A phenylalanine sits on a helix of archease from Thermodesulfobacteriota, with acidic side chains a turn away on either side. This mix of oily and charged surface is the site for our binder, a nanobody.

The target sequence: MKRYEFIKHTADIGIKVYGKDKKSLFLNAAYAFFALITDLKTVTPKKEIKLEVKGQDLEDLFFNWLDELLFLFDTKGFVGCEITIEKLEQKKILAKIKGENFNPQKHPLNACIKAVTYHNFKVNHIDDRFQAQVIFDI

The starting nanobody: QVQLVESGGGLVQAGGSLRLSCAASGSTFSIITTGWYRQAPGKERELVAAITSIRDRTYYADSVKGRFTISRDNAKNTVYLQMNSLKPEDTAVYYCAASVIPGIVGYWGQGTQVTVSS

Computed backbone of the complex, before any changes:
């Protein structure tokens, strides 16, 4: 099963994400996000962060999940390469992410993301599977 | 080619307040994050608070949460650190810092001394 794919045509930059369940959807979204920004093969799991993200429903939680990852990248330069979803509830996700701080001599910067947007934002549950689409502002 | 100028440091009694200002000039459009670091004698420089240029997302170190507030005035290209309920352990040189590459401070101010007396 494909985990994710990039949207890179015309003026749109984003991701399509697939999961067999909610946990795999959020997991694959985090990998897609970091893979969009840099080459994951260059990232070493040198340090670990724990995060808790809350939302009002599944779509809000998914948006806030990606927004928190962007925040960590912007403020600390954190790029993840090993993601573990410890708990996923209706309104909360608890996760651990191993990675390292972005180093431009080691890690290519493949995308400059300004914001996660609601433009064409979708989280769908079809045939007992999940898929999502997110467009980023650049 | 970003210049950062701090102001607002000084001597204050424990429980008091100070407001630090960081005025940015030059190529300020390229700034991703502006923050405040501090360095007490014999200690490493630590990040205290940061604000992103987009969406004004804020970060605070655990030691200052609830007491310090970072904010930005885009019209003045100025970032503020409001420091309330100051404690002697807040005594340090405070540096404004700006990143144009995520997670990497590219520009530092000269620092402003904050001294909190008991």
């Amino acid at each position: 099963m494909k985990r994710y794919e990039f949207i890179k045509h015309t003026a749109d930059i984003g991701i399509k994400v697939y999961g067999k369940d909610k946990k795999s959807l959020f997991l694959n979204a985090a990998y897609a996000f970091f893979a969009l920004i840099t080459d994951l093969k260059t990232v070493t799991p040198k340090k670990e962060i724990k995060l808790e993200v809350k939302g009002q429903d599944l779509e809000d939680l998914f948006f806030n999940w990606l927004d928190e990852l962007l925040f960590l990248f912007d403020t600390k330069g954190f790029v993840g390469c090993e993601i573990t979803i410890e708990k996923l509830e209706q309104k909360k996700i608890l996760a651990k992410i191993k990675g390292e701080n972005f180093n431009p001599q080691k890690h290519p910067l493949n995308a400059c993301i300004k914001a996660v947007t609601y433009h064409n934002f979708k989280v769908n549950h079809i045939d007992d599977r999940f898929q999502a689409q997110v467009i980023f502002d650049i | 080619q970003v210049q950062l100028v701090e102001s607002g440091g000084g001597l204050v009694q424990a429980g008091g307040s100070l407001r630090l200002s960081c005025a940015a000039s030059g190529s300020t459009f390229s700034i991703i994050t502006t923050g405040w670091y501090r360095q007490a004698p014999g200690k490493e420089r630590e990040l205290v608070a940061a604000i992103t240029s987009i969406r004004d997302r804020t970060y605070y170190a655990d030691s200052v949460k609830g007491r310090f507030t970072i904010s930005r005035d885009n019209a003045k290209n100025t970032v503020y650190l409001q420091m309330n309920s100051l404690k002697p352990e807040d005594t340090a040189v405070y540096y404004c810092a700006a990143s144009v590459i995520p997670g990497i401070v590219g520009y530092w101010g000269q620092g402003t001394q904050v001294t909190v007396s008991s």

Numbering runs sequentially along each chain, with no antibody scheme, and that phenylalanine is target F71. Every structure, gain and loss here is a computational estimate, not a measurement. Each variant is built on the template, the best design so far.

## I32Q and T52S

Binder I32, in CDR1, rests against target D74, and T52, in CDR2, against target F71. What do I32Q and T52S do to binding? They impair it, by prediction. The model cannot place this variant reliably, so the contacts offer no explanation.

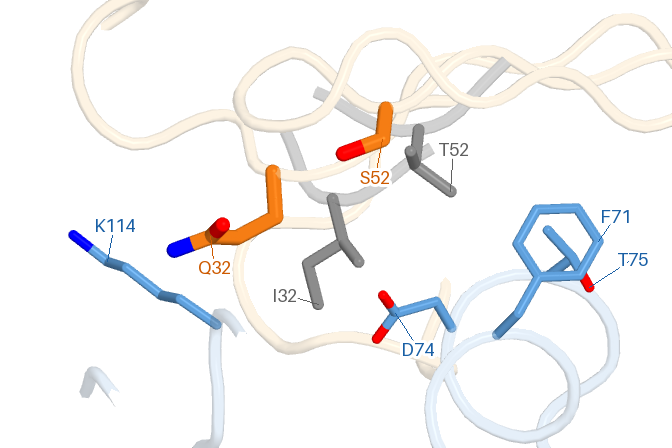
I32Q and T52S, with old side chains in gray, new ones in orange, and target F71, D74, T75 and K114 in blue. In every panel, a dashed line is a polar contact in that particular model; the description keeps to bonds found in a majority of the models.

## I32Q alone

Suppose only I32Q were introduced, replacing the isoleucine beside target D74. What would happen? Predicted binding weakens. The glutamine hydrogen-bonds to the backbone of target I113, and binder P102 picks up target D74, but these gains may not repay the cost of taking an amide out of water.

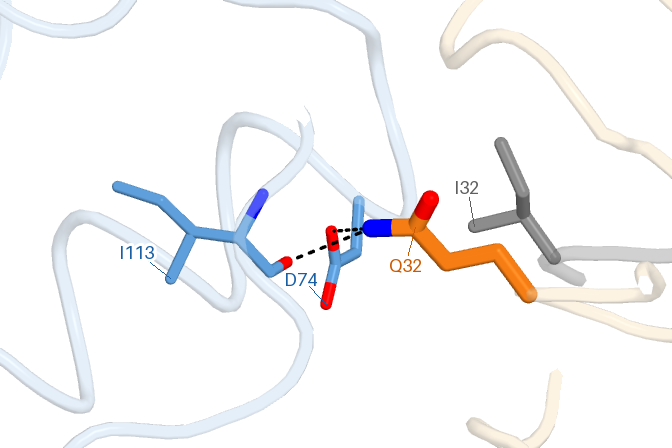
I32Q beside target D74 and I113.

## I32L

Does binding get worse or better with I32L, which keeps a hydrocarbon in place of the isoleucine touching target D74? Worse, the model says. No dependable pose emerges, though the result suggests that being oily is not enough here.

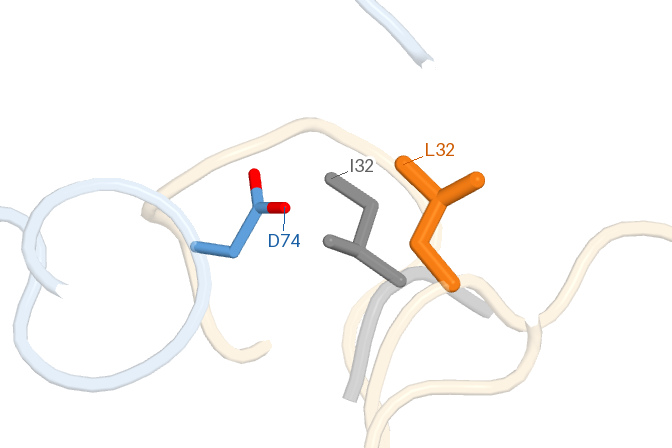
I32L beside target D74.

## I54R and V105I

Binder I54, in CDR2, leans on target K114, while V105, in CDR3, has no lasting contact. Is I54R with V105I an improvement? No, a predicted regression. The binder's placement is uncertain, and neither mutation can be singled out.

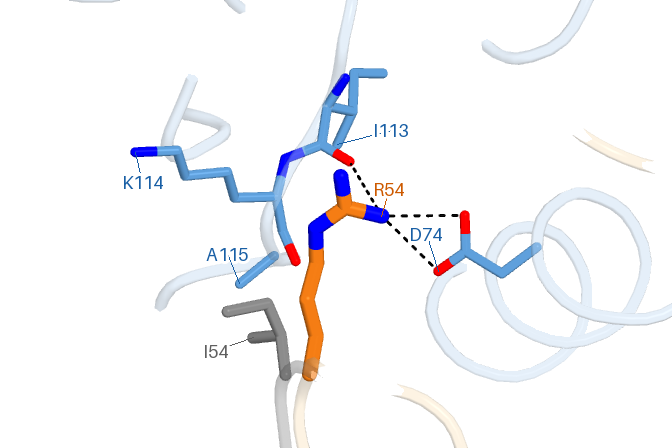
I54R with target D74, I113, K114 and A115.

## R57L

Binder R57, in CDR2, forms salt bridges with target D67 and E68 and lies against F71. After R57L, how well does the nanobody bind? Far less well than before, by prediction. There is no trustworthy pose, but leucine cannot pair with either acid, a plausible cause.

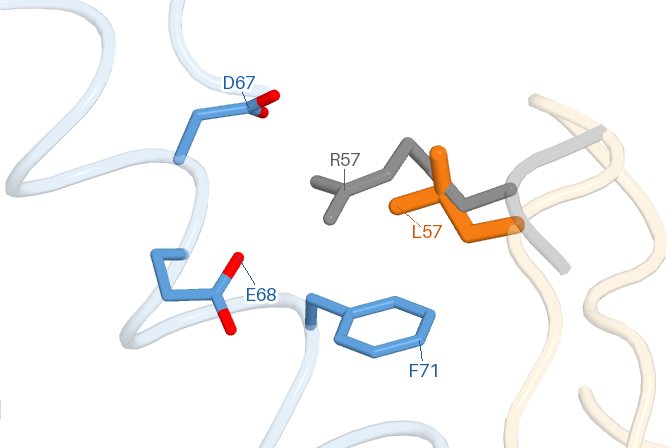
R57L with target D67, E68 and F71.

## R57S and T58N

R57S replaces the same salt-bridging arginine, and T58N changes a neighbor that only grazes target F71. The effect on binding? A large predicted loss, again without a reliable pose. A small polar side chain seems no substitute for the charge, although T58N may contribute.

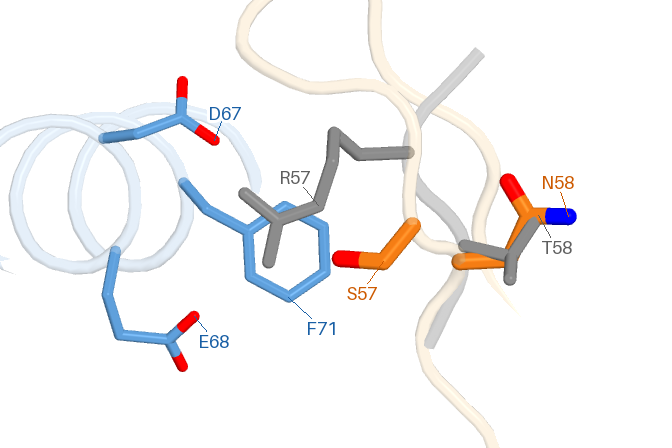
R57S and T58N laid onto the template's pose, with target D67, E68 and F71.

## I32Q and T58G

Suppose I32Q, at the contact with target D74, were paired with T58G, at the fringe of target F71. What would happen? Predicted binding improves, and this variant becomes the template.

Q32 holds no steady contact, and G58 still only brushes F71. Elsewhere, binder L47 in the framework meets target K76, and binder A50 and R55 meet target T75 and F71, respectively. Binder T52 loses its packing against F71, as does I54 against target K114. Since I32Q alone hurts, T58G appears to make the difference, perhaps because glycine lets CDR2 settle differently.

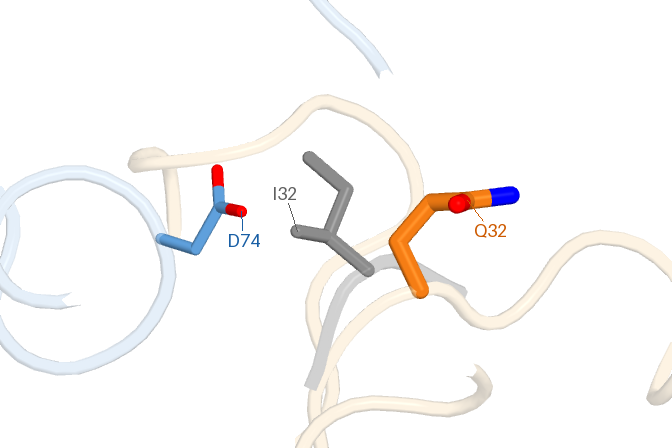
I32Q beside target D74.

## R57K and G103I

Binder R57 still bridges target D67 and E68, while G103, in CDR3, skims target F73, D74, G77 and F102. Is binding worse or better with R57K and G103I? Worse, in the model.

The lysine keeps E68 and F71 but misses D67. The isoleucine presses on G77 and F102, while binder I104 loses F102 and Y59 loses target L72. New contacts may simply be displacing old ones.

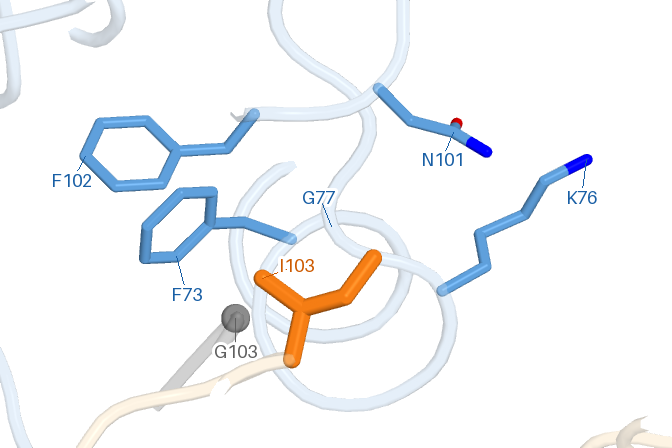
G103I with target F73, K76, G77 and F102.

## I54R and I104V

Binder I54 now hardly reaches target K114, and binder I104, in CDR3, sits against target F102 and P104. Is I54R with I104V an improvement? Yes, a predicted one, and both mutations join the template.

R54 hydrogen-bonds to the backbone of K114, and the smaller valine keeps both loop contacts, although binder R57 loses its bridge to target D67. The new bond may help, but I54R was also part of a losing pair, so the credit stays unassigned.

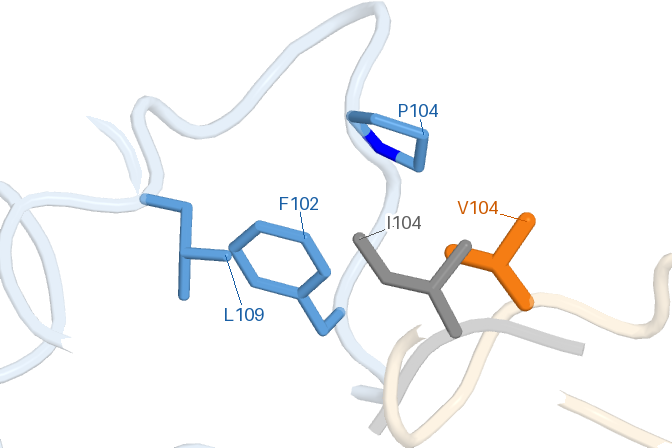
I104V with target F102, P104 and L109.

## I101F and V104F

In CDR3, I101 lightly touches target F102 and L109, and V104 rests on target F102 and P104. After I101F and V104F, how well does the nanobody bind? Much less well, the model predicts. Binder F101 finds no stable partner, and F104 keeps only target P104. The rings may be too bulky for this patch.

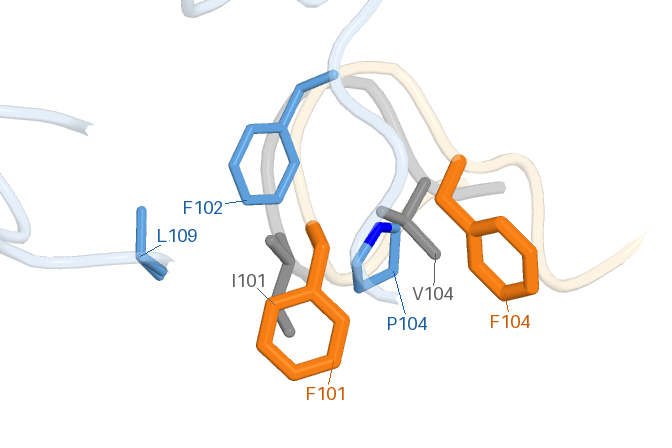
I101F and V104F with target F102, P104 and L109.

## R57Y and V104L

Binder R57 pairs with target E68 and lies on F71, while V104 meets target F102 and P104. What do R57Y and V104L do to binding? They impair it severely, by prediction.

Leucine preserves both loop contacts, but tyrosine loses the salt bridge and scarcely reaches F71. Gains elsewhere, including a bridge from binder R54 to target D67, do not compensate. The missing charge at position 57 is the likelier culprit.

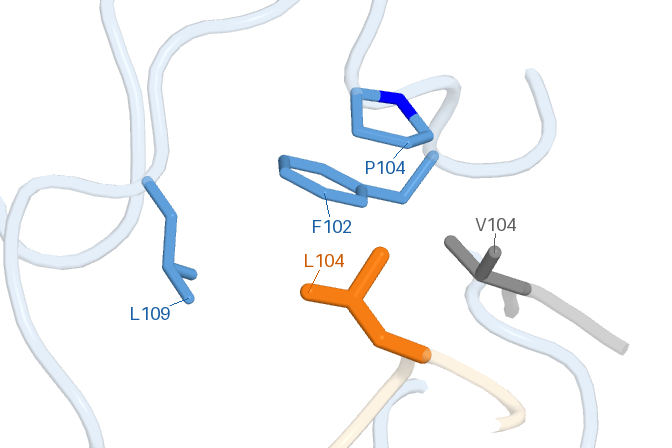
V104L with target F102, P104 and L109.

## G58E and Y59F

In CDR2, G58 grazes target F71, while Y59 covers target F71, L72, T75 and K76 and hydrogen-bonds to K76. Suppose G58E and Y59F were introduced: what then? Predicted binding falls sharply.

F59 keeps F71 and K76 but loses the hydrogen bond, and binder L47 and R55 lose packing too, despite new salt bridges elsewhere. The missing hydroxyl, the lost glycine flexibility or an acid placed near an acidic helix could each be responsible.

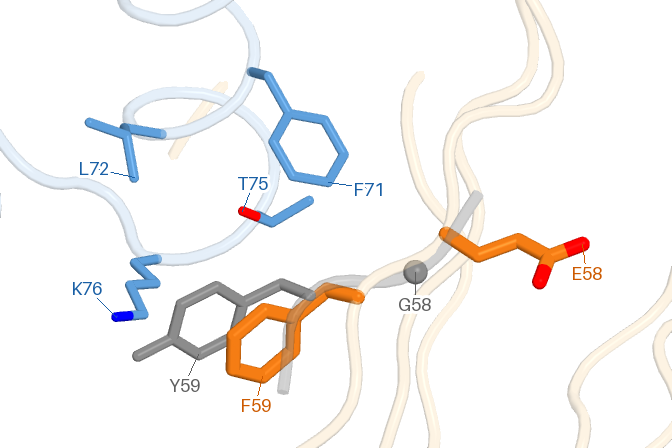
G58E and Y59F with target F71, L72, T75 and K76.

## Y59W

Does binding get worse or better when Y59W alone replaces that tyrosine over target F71, L72, T75 and K76? Better, by prediction, and the mutation enters the template.

Tryptophan contacts F71, T75 and K76, and binder I101 now settles against target F102. The hydrogen bond to K76 is gone, so it seems dispensable when a broader ring lies across the helix.

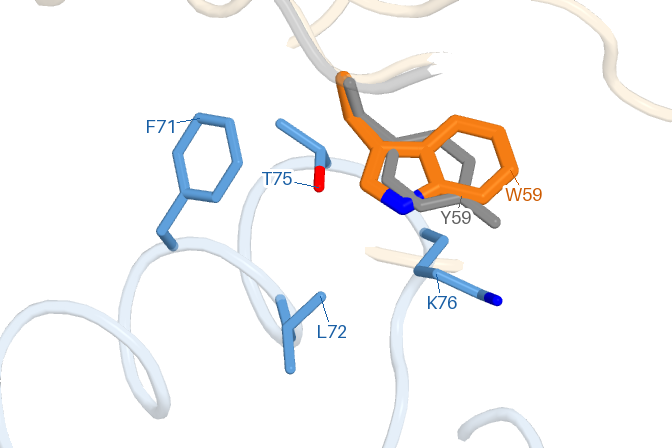
Y59W with target F71, L72, T75 and K76.

## R55I and W59L

Binder R55, in CDR2, bridges to target D67 and touches F71, while W59 spans target F71, T75 and K76. Is R55I with W59L an improvement? No, a large predicted regression.

Both new side chains keep their packing partners, but the D67 bridge disappears, and binder T52 and I101 lose target T75 and F102, respectively. Lost charge and a smaller surface at position 59 may both matter.

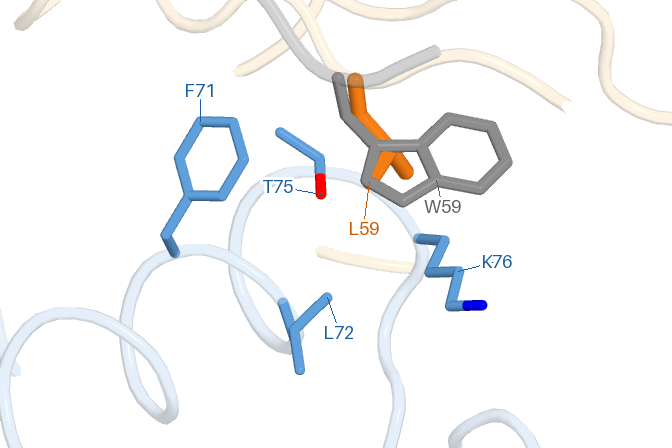
W59L with target F71, L72, T75 and K76.

## T52Y and R54T

Binder T52 nestles against target D74 and T75, and R54 bonds to the backbone of target K114. After T52Y and R54T, how well does the nanobody bind? Far less well, in the model, and no convincing pose emerges. Tyrosine may crowd the helix, or threonine may be too short to reach K114.

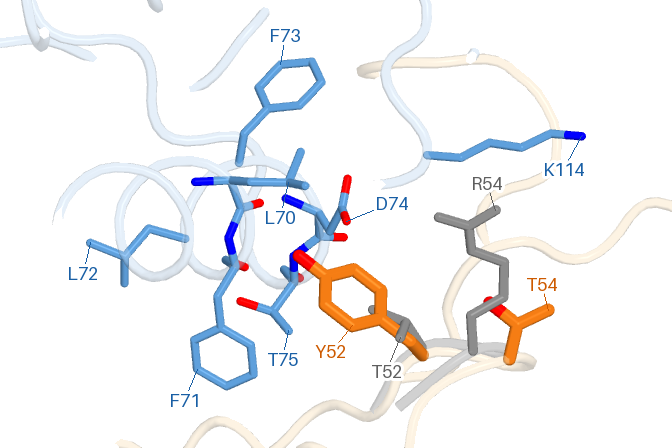
T52Y and R54T laid onto the template's pose, with target F71, D74, T75 and K114.

## R55W and G103T

Binder R55 holds target D67 and F71, while G103 skims target K76, G77 and F102. What do R55W and G103T do to binding? They are predicted to impair it greatly.

Tryptophan hydrogen-bonds to D67 and spreads over target L70, F71 and D74, and threonine meets G77. Extra packing may not replace a salt bridge, or position 103 may need to stay glycine.

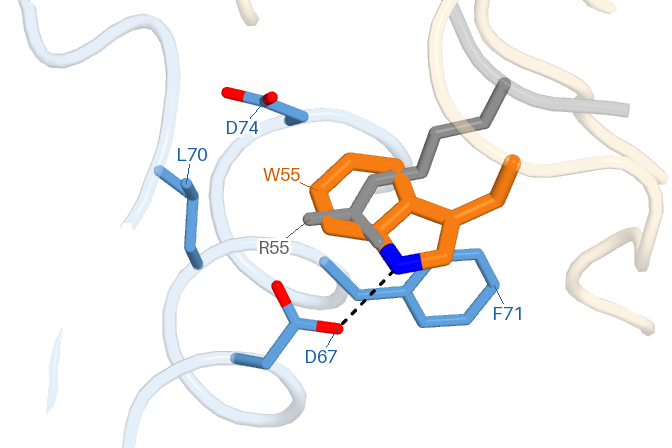
R55W with target D67, L70, F71 and D74.

## What this target wants

The best design is the Y59W variant, which carries I32Q, I54R, T58G, Y59W and I104V. It has a confidently modelled interface and is predicted to bind far better than the start.

Its sequence: QVQLVESGGGLVQAGGSLRLSCAASGSTFSIQTTGWYRQAPGKERELVAAITSRRDRGWYADSVKGRFTISRDNAKNTVYLQMNSLKPEDTAVYYCAASVIPGVVGYWGQGTQVTVSS

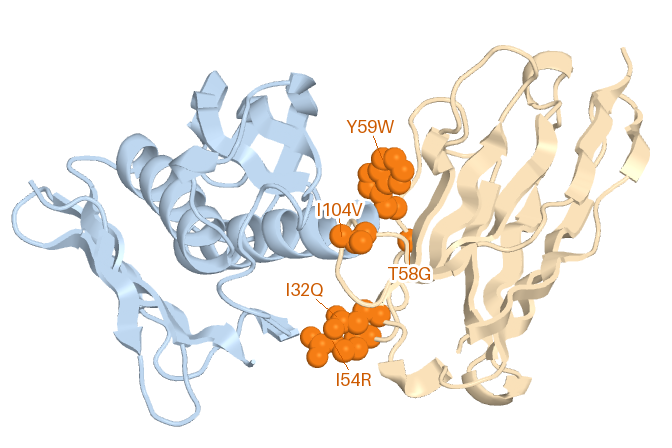
The final complex, with the target pale blue, the binder pale orange and side chains that differ from the start as orange spheres.

The predictions favor a CDR2 that matches both the charge and the oily surface of the target helix. Binder R55 and R57 pair with target D67 and E68 while lying against F71, and a broad ring at binder position 59 covers target F71, T75 and K76. Glycine suits position 58, and arginine at 54 reaches the backbone of target K114. Binder T33, L47, A50 and T52 line the helix end, from target D74 to K76.

In CDR3, the predictions favor modest nonpolar side chains: I101 on target F102, P102 on target F73 and D74, and V104 on target P104.

The clearest thing to avoid is removing the positive charge at binder position 57. Variants that remove it at 55, put an acid at 58, enlarge G103 or add rings at 52, 101 and 104 are also predicted to bind worse, though those warnings all come from paired mutations.